Fitting a nanobody to a FeoA-like domain

The surface this nanobody covers is made of a short helix, the loop that follows it, and a neighboring turn and strand. It mixes greasy side chains with charged ones, and it belongs to a ferrous iron transporter FeoA-like domain-containing protein from Bacillota. Every structure here is a model, and every effect on binding comes from a calculation rather than a lab measurement.

The target sequence is: MKTLEQLNIGDKMIVKNLSKESTVRRRLLDMGITPGVSLEVTGKAPFGDPIEILVRGYKLSLRKNEAESVMGE

The starting nanobody is: QVQLQESGGGLVQPGGSLRLSCAASGSVSSIFLMGWYRQAPGKQREQVATINRRGTPIYADSVKGRFTISRDNAKNTVYLQMNSLKPEDTAVYYCNALSLIGEDSVDESWGQGTQVTVSS

Here is the predicted structure of the unmutated complex.
């Protein structure tokens, strides 16, 4: 089980769990990052923040703490 | 549990406009994300626009500046205003909705699709 933050560019993940912290979880769900969804890391800015992903056919830019809150395989 | 009905498709000339509607019914209070996807013959279904319950949209790069998604929460309906239409926009447009079922369960619903054809 890895966090999204731990992935390298080109890596894929199937989301299993989200952080139980309610504010971060709501933001992730509202962006379409849900248990069961697949995603791919498509970019990382200098210092690893933000992290760009492809999910549900669209690109999102995530802060490092948001990416640390997404767990999967 | 959620049913989606699209309308508003049709035939239009390049440069023209169309407005698509998607009405949701059933267990609509659990919907947290709605949007539009499209599929042209021989191509994979691709995202066009999504909108969350706070009204924040996400657009595909190919439609930014030309398409606008909006949501009427009282009617549980999303709209796609499509301006400056191009032949490349020709596709079947599908409405999509994501619903929470419990804390970590998400259900996904699709409409039957509405044809948009952009041709001279």
């Amino acid at each position: 089980m890895k966090t999204l933050e731990q992935l390298n560019i080109g890596d894929k993940m199937i989301v299993k769990n989200l952080s139980k912290e309610s504010t971060v979880r709501r933001r992730l769900l509202d962006m379409g990052i849900t248990p069961g969804v697949s995603l791919e890391v498509t970019g990382k800015a200098p210092f690893g923040d933000p992290i760009e992903i492809l999910v549900r056919g669209y690109k999102l830019s995530l802060r490092k703490n948001e990416a640390e809150s997404v767990m999967g395989e | 549990q959620v049913q989606l009905q699209e309308s508003g498709g049709g035939l239009v000339q390049p440069g023209g406009s169309l407005r698509l509607s998607c009405a949701a019914s059933g267990s609509v209070s659990s919907i947290f994300l709605m949007g539009w996807y499209r599929q042209a013959p021989g191509k994979q279904r691709e995202q066009v626009a999504t909108i969350n319950r706070r009204g924040t949209p996400i657009y595909a790069d190919s439609v930014k500046g030309r398409f606008t998604i909006s949501r009427d929460n009282a009617k549980n309906t999303v709209y796609l205003q499509m301006n400056s239409l191009k032949p490349e926009d020709t596709a079947v447009y599908y409405c999509n909705a994501l619903s929470l079922i419990g804390e970590d369960s998400v259900d996904e619903s699709w409409g039957q699709g509405t044809q948009v054809t952009v041709s001279s």

Numbering runs sequentially along each chain and follows no antibody scheme. Replacements are always in the binder, and each design is compared with the parent, the best design up to that point.

We begin with p.Tyr59Phe, which takes the hydroxyl off a CDR2 tyrosine that has no steady contact with the target. Predicted affinity is about unchanged, and the parent stays. The phenylalanine finds no partner either.

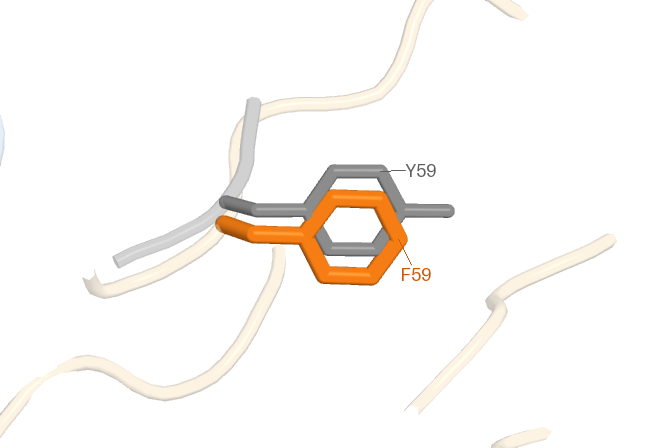
The site of p.Tyr59Phe, with no target residue near enough to draw; close-ups show old side chains in gray, new ones in orange and target residues in blue. Only one of the repeated predictions is pictured each time, with dashes for its possible hydrogen bonds; only those that persist from model to model count as bonds in the text.

In p.Thr50Ala, the residue replaced is a CDR2 threonine that grazes the target's Tyr58. The design ranks lower and is set aside. It has no reliable pose, but the smaller side chain may leave a gap beside the tyrosine ring.

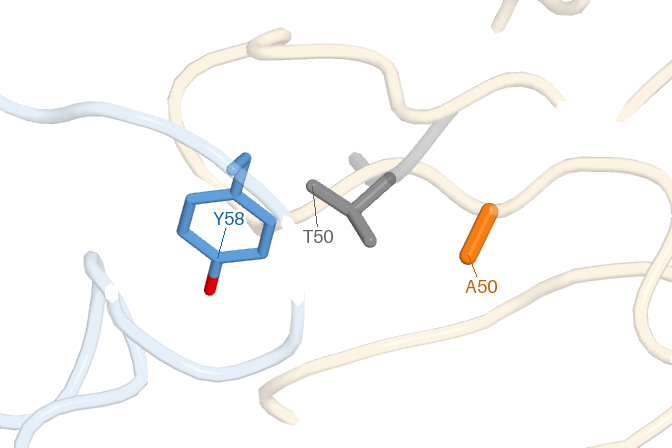
p.Thr50Ala beside target Tyr58.

The replacements p.Leu98Asp + p.Leu100Met + p.Glu108Asp all fall in CDR3. Leu98 rests on the target's Arg56, Leu100 rests on its Leu29, and Glu108 forms a salt bridge with Arg56. This is a far poorer predicted binder, with no trustworthy placement on the target. Putting a charge where a leucine packed could be costly, as could shortening the acid, but their effects cannot be separated.

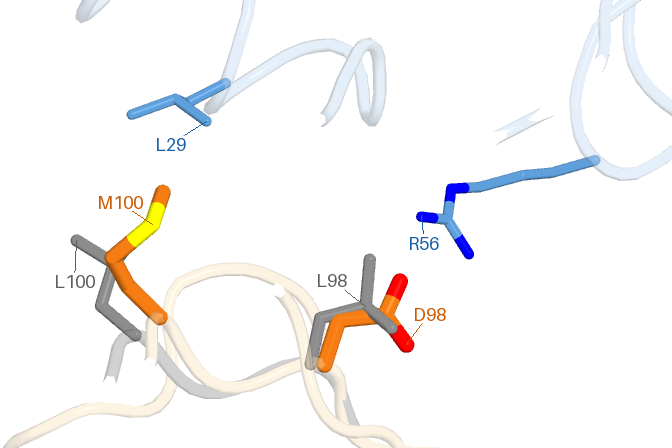
p.Leu98Asp + p.Leu100Met laid onto the parent's pose, with target Leu29 and Arg56.

With p.Ile58Val + p.Leu98Val, two hydrophobic side chains each lose a carbon. The binder's Ile58, in CDR2, lies against the target's Tyr58, and Leu98 against Arg56. Predicted affinity decreases sharply, and the pose is uncertain. Valine is still greasy but may be too short at one or both sites.

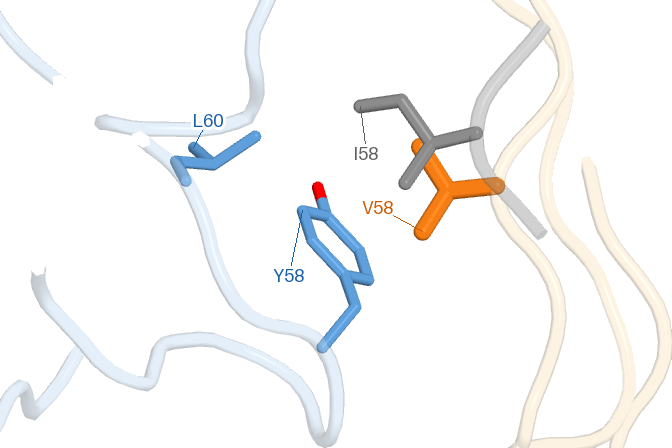
p.Ile58Val near target Tyr58 and Leu60.

Next, p.Asp107Glu lengthens a CDR3 acid that has no lasting contact with the target. The design ranks level with the parent and is not kept. Glutamate carries the same charge and likewise stays clear of the interface.

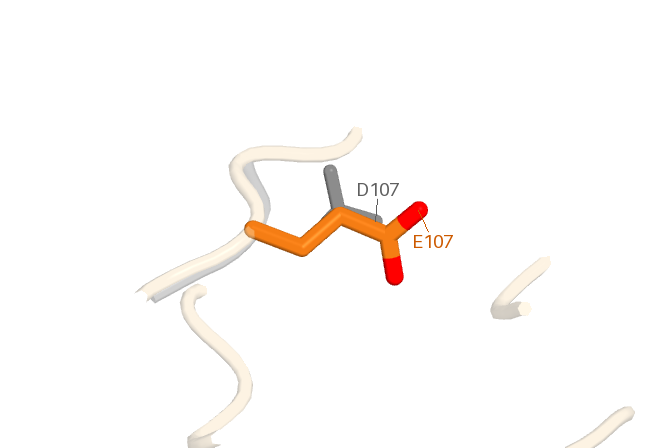
p.Asp107Glu, with no target residue close enough to show.

The single replacement p.Leu98Arg changes the leucine that leans on target Arg56. By the score it is much inferior, and no convincing pose emerges. A positive charge beside Arg56 is a plausible problem. More generally, leucine may suit the hydrocarbon stem of that target side chain in a way charged or shorter residues do not.

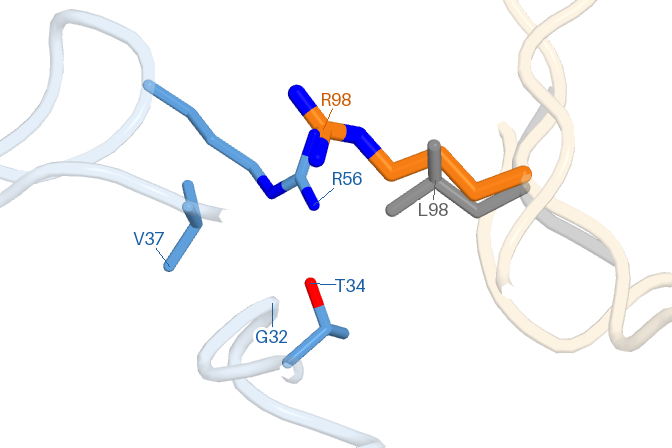
p.Leu98Arg laid onto the parent's pose, with target Gly32, Thr34, Val37 and Arg56.

In p.Ile58Leu + p.Leu98Val + p.Asp104Gly, the residues touching target Tyr58 and Arg56 change along with a CDR3 aspartate that brushes target Pro35. The design ranks far lower and cannot be placed reliably. Losing Leu98 is a recurring suspect, though either companion could contribute.

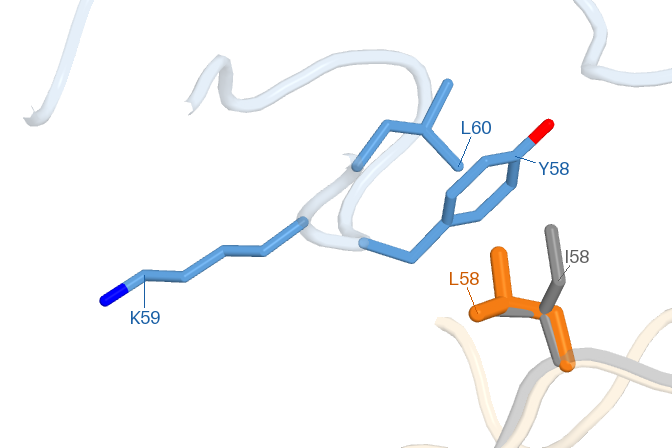
p.Ile58Leu laid onto the parent's pose, with target Tyr58, Lys59 and Leu60.

The pair p.Asn52Lys + p.Asp104Val alters a CDR2 asparagine that sits against target Asp30, plus the aspartate near Pro35. The result is a much poorer predicted binder with an unresolved pose. Lysine might seem a natural partner for Asp30, but it may be too long for the space, and the valine's share is unknown.

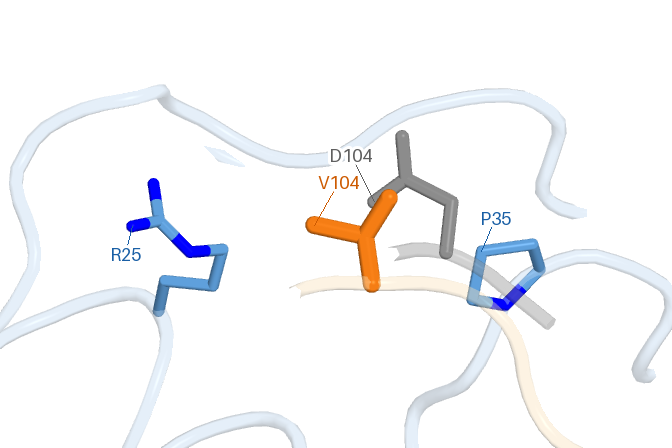
p.Asp104Val near target Arg25 and Pro35.

With p.Arg54Ser, CDR2 gives up an arginine that only skims target Asp30. Predicted affinity holds about steady, so the parent remains. Serine makes no regular contact, which suggests that the arginine adds little despite the nearby opposite charge.

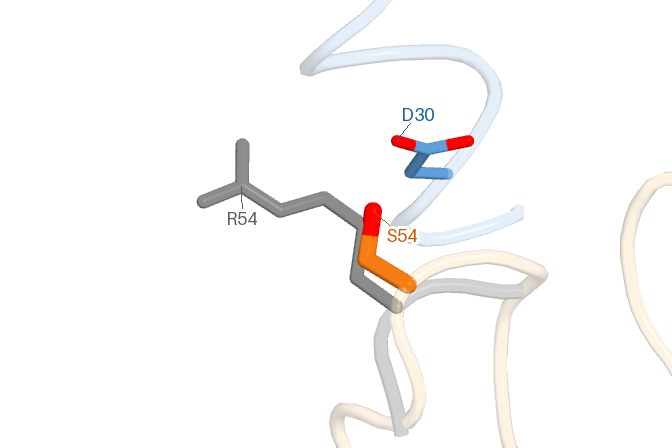
p.Arg54Ser near target Asp30.

Then comes p.Ser30Gly + p.Thr50Leu + p.Ile58Phe. The binder's Ser30, in CDR1, has no steady partner, while Thr50 touches target Tyr58 lightly and Ile58 packs against it. Predicted affinity increases greatly, and this design becomes the parent.

Leu50 now presses on Tyr58, and the binder's Phe58 spans target Met31, Tyr58 and Leu60, while its Gly30 stays out of contact. Elsewhere, framework Gln47 settles against target Arg56, and Asn52 gains a hydrogen bond to the backbone of Asp30. Leu98's packing on Arg56 and Glu108's salt bridge are both lost. Fuller coverage of a hydrophobic patch probably outweighs those losses, although no single replacement can take the credit.

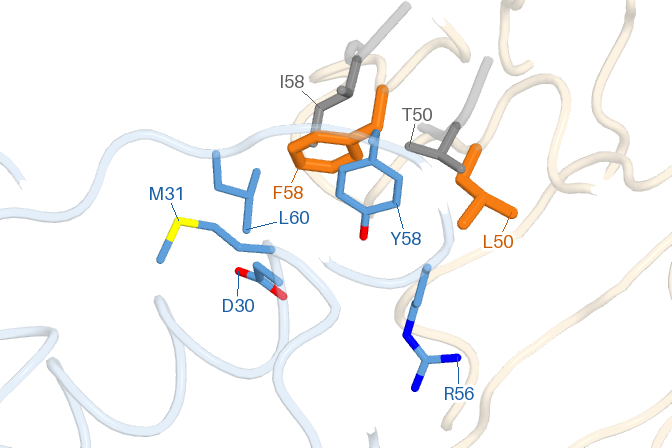
p.Thr50Leu + p.Ile58Phe among target Asp30, Met31, Arg56, Tyr58 and Leu60.

On this parent, p.Tyr59Phe + p.Ser105Thr changes a tyrosine that now grazes target Tyr58 and a CDR3 serine with no steady contact. The design is superior by the score, and both replacements are carried forward. Phe59 still only grazes Tyr58 and Thr105 has no partner, so the contacts do not explain the gain.

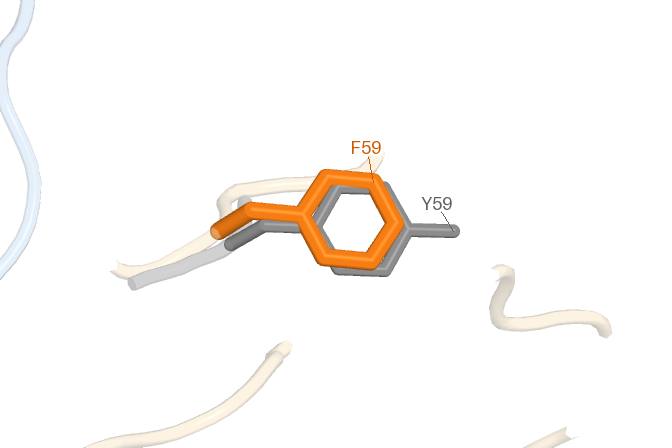
p.Tyr59Phe in this parent, with no target residue near enough to draw.

In p.Asn52Ile + p.Phe58Met, the binder trades away the asparagine bonded to the Asp30 backbone and the ring lying over target Met31, Tyr58 and Leu60. It ranks much lower. The pose shifts, with Ile52 against target Tyr58 and Met58 against Tyr58 and Lys59. The binder's Phe32 moves from target Leu29 and Thr34 to Gly32 and Arg56, its Leu33 meets Tyr58, and Gln47 leaves Arg56. Isoleucine's side chain cannot hydrogen bond and methionine has no flat face, so the pair may remove what holds CDR2 in register.

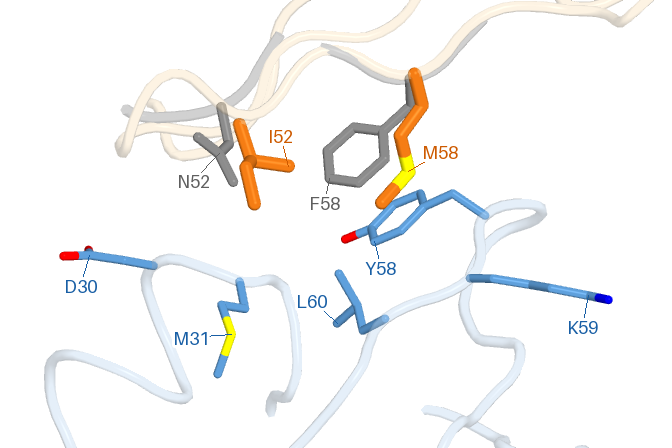
p.Asn52Ile + p.Phe58Met with the parent laid onto the new pose, showing target Asp30, Met31, Tyr58, Lys59 and Leu60.

The replacement p.Phe32Ser removes a CDR1 ring that covers target Leu29 and Thr34. This is a poorer predicted binder. Serine holds on to neither residue, although Leu98 returns to Arg56. A small polar side chain probably leaves too much of Leu29 uncovered.

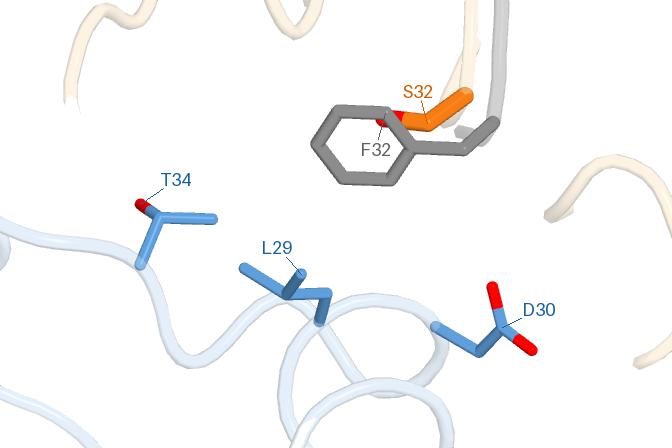
p.Phe32Ser near target Leu29, Asp30 and Thr34.

For p.Leu33Phe + p.Leu100Pro, the old residues are a CDR1 leucine lightly touching target Asp30, Gly32, Arg56 and Tyr58, and the CDR3 leucine on Leu29. Predicted affinity decreases steeply, with no dependable pose. The ring may crowd an enclosed spot, or proline may distort CDR3 and uncover Leu29.

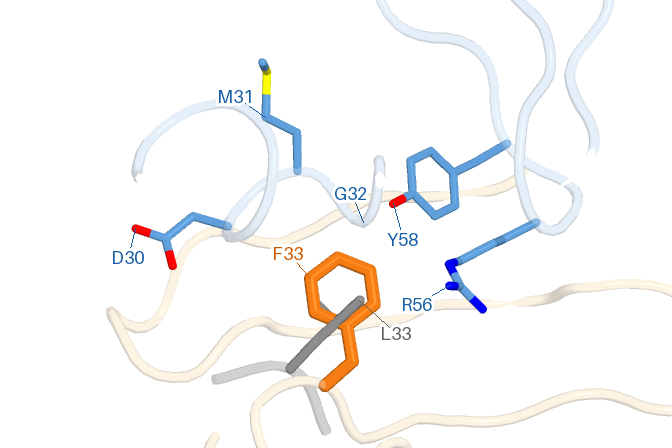
p.Leu33Phe among target Asp30, Met31, Gly32, Arg56 and Tyr58.

The combination p.Leu33Phe + p.Asn52Ser + p.Phe58Ser enlarges the same CDR1 leucine while shrinking the residues on target Asp30 and the patch around Tyr58. It is far inferior by the score, and its placement is uncertain. Crowding, a lost hydrogen bond and lost hydrophobic cover are all possible causes.

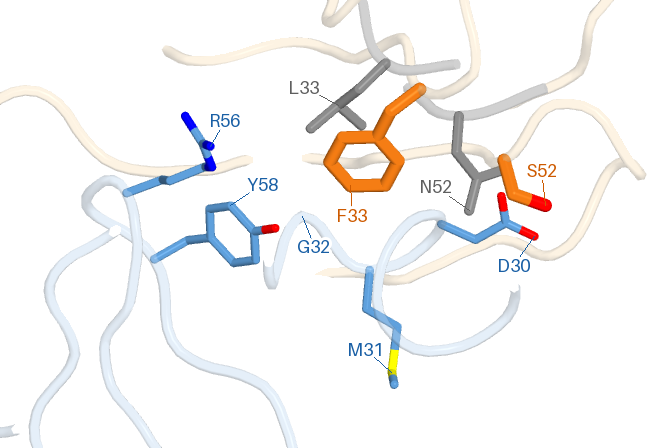
p.Leu33Phe + p.Asn52Ser with target Asp30, Met31, Gly32, Arg56 and Tyr58.

With p.Phe32Leu, the ring over target Leu29 and Thr34 gives way to a branched aliphatic side chain. The design is a better predicted binder and takes over as parent. Leu32 keeps the contact with Leu29 but drops Thr34. Leu98 packs against Arg56 again, and the binder's Glu103 gains a backbone hydrogen bond to target Arg25. Leucine seems to supply the greasy cover that serine lacks, while perhaps leaving CDR3 more room than phenylalanine does.

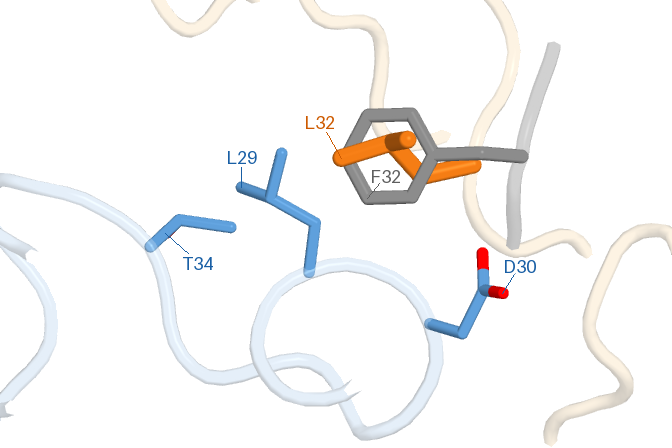
p.Phe32Leu near target Leu29, Asp30 and Thr34.

In p.Leu33Tyr + p.Leu98Ser, the leucine tucked near target Asp30, Gly32, Arg56 and Tyr58 becomes aromatic, and the one on Arg56 becomes small and polar. The design ranks far below the parent and lacks a credible pose. That fits the earlier results at both positions, without showing which matters more.

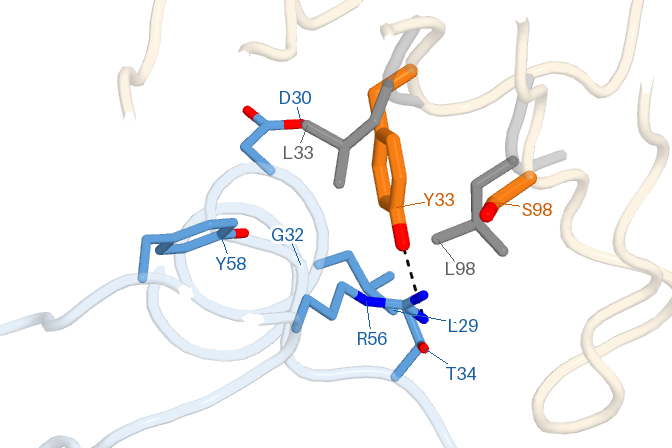
p.Leu33Tyr + p.Leu98Ser with target Leu29, Asp30, Gly32, Thr34, Arg56 and Tyr58.

The set p.Leu32Gly + p.Phe58Met + p.Phe59Tyr changes the leucine on target Leu29, the ring on the Tyr58 patch, and a neighbor that skims target Gly57 and Tyr58. Predicted affinity decreases heavily, and the model finds no firm placement. Thinning the hydrophobic cover in two places at once is a likely explanation.

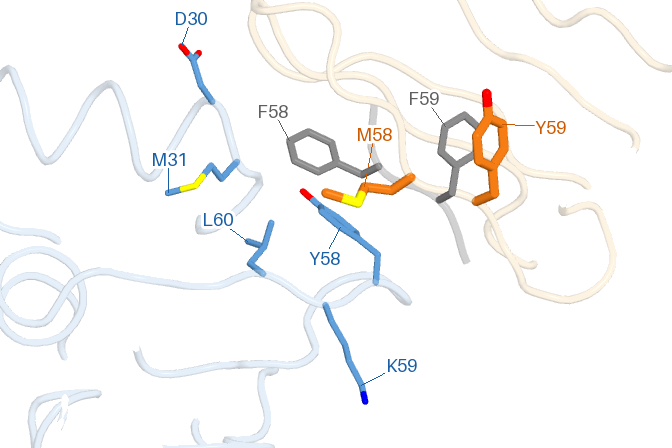
p.Phe58Met + p.Phe59Tyr with target Asp30, Met31, Tyr58, Lys59 and Leu60.

In p.Phe59Glu + p.Glu108Asn, both old residues make only light contact, Phe59 with target Gly57 and Tyr58, and Glu108 with Arg56. The design ranks lower. Neither new residue keeps a steady contact, and the pose moves. Gln47 comes off target Arg56, Gly57 and Tyr58, while Leu33 packs against target Gly32 and Arg56, and Leu50 against Arg56. These peripheral positions may help set how the framework sits.

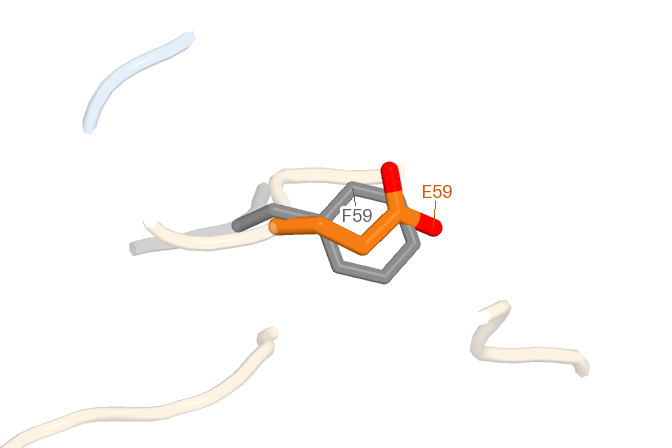
p.Phe59Glu with the parent laid onto the new pose and no target residue close enough to show.

The best design overall carries p.Ser30Gly + p.Phe32Leu + p.Thr50Leu + p.Ile58Phe + p.Tyr59Phe + p.Ser105Thr. It is a far better predicted binder than the start, and its interface is modelled with confidence.

Its sequence is: QVQLQESGGGLVQPGGSLRLSCAASGSVSGILLMGWYRQAPGKQREQVALINRRGTPFFADSVKGRFTISRDNAKNTVYLQMNSLKPEDTAVYYCNALSLIGEDTVDESWGQGTQVTVSS

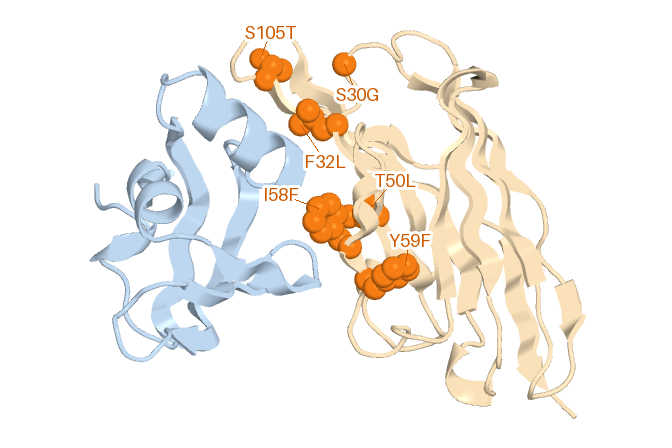
The whole final complex, with the target in pale blue, the binder in pale orange and side chains that differ from the start as orange spheres.

For this target, the predictions favor hydrophobic cover in two places. The target's Met31, Tyr58 and Leu60 suit an aromatic ring at binder position 58 together with leucine at 50. The target's Leu29 suits leucines at 32 and 100, with Val106 on neighboring Thr34. The binder's Leu98 and framework Gln47 lie against target Arg56, and Gln47 also covers Gly57 and Tyr58. Polar contacts complete the modelled interface: binder Asn52 to the backbone of Asp30, Glu103 through a backbone hydrogen bond to Arg25, and a salt bridge from framework Asp61 to Lys59.

The predictions argue against small side chains at binder positions 32 and 50, and against arginine at 98. Designs with any other substitute for Leu98, an aromatic at 33, a replacement for Asn52 or Leu100, or a non-aromatic in place of Phe58 also rank lower, though those changes appear only in combinations. Positions 54 and 107 tolerate the replacements tried. Overall, the models favor well-fitted hydrophobic side chains over simply pairing up the target's charges.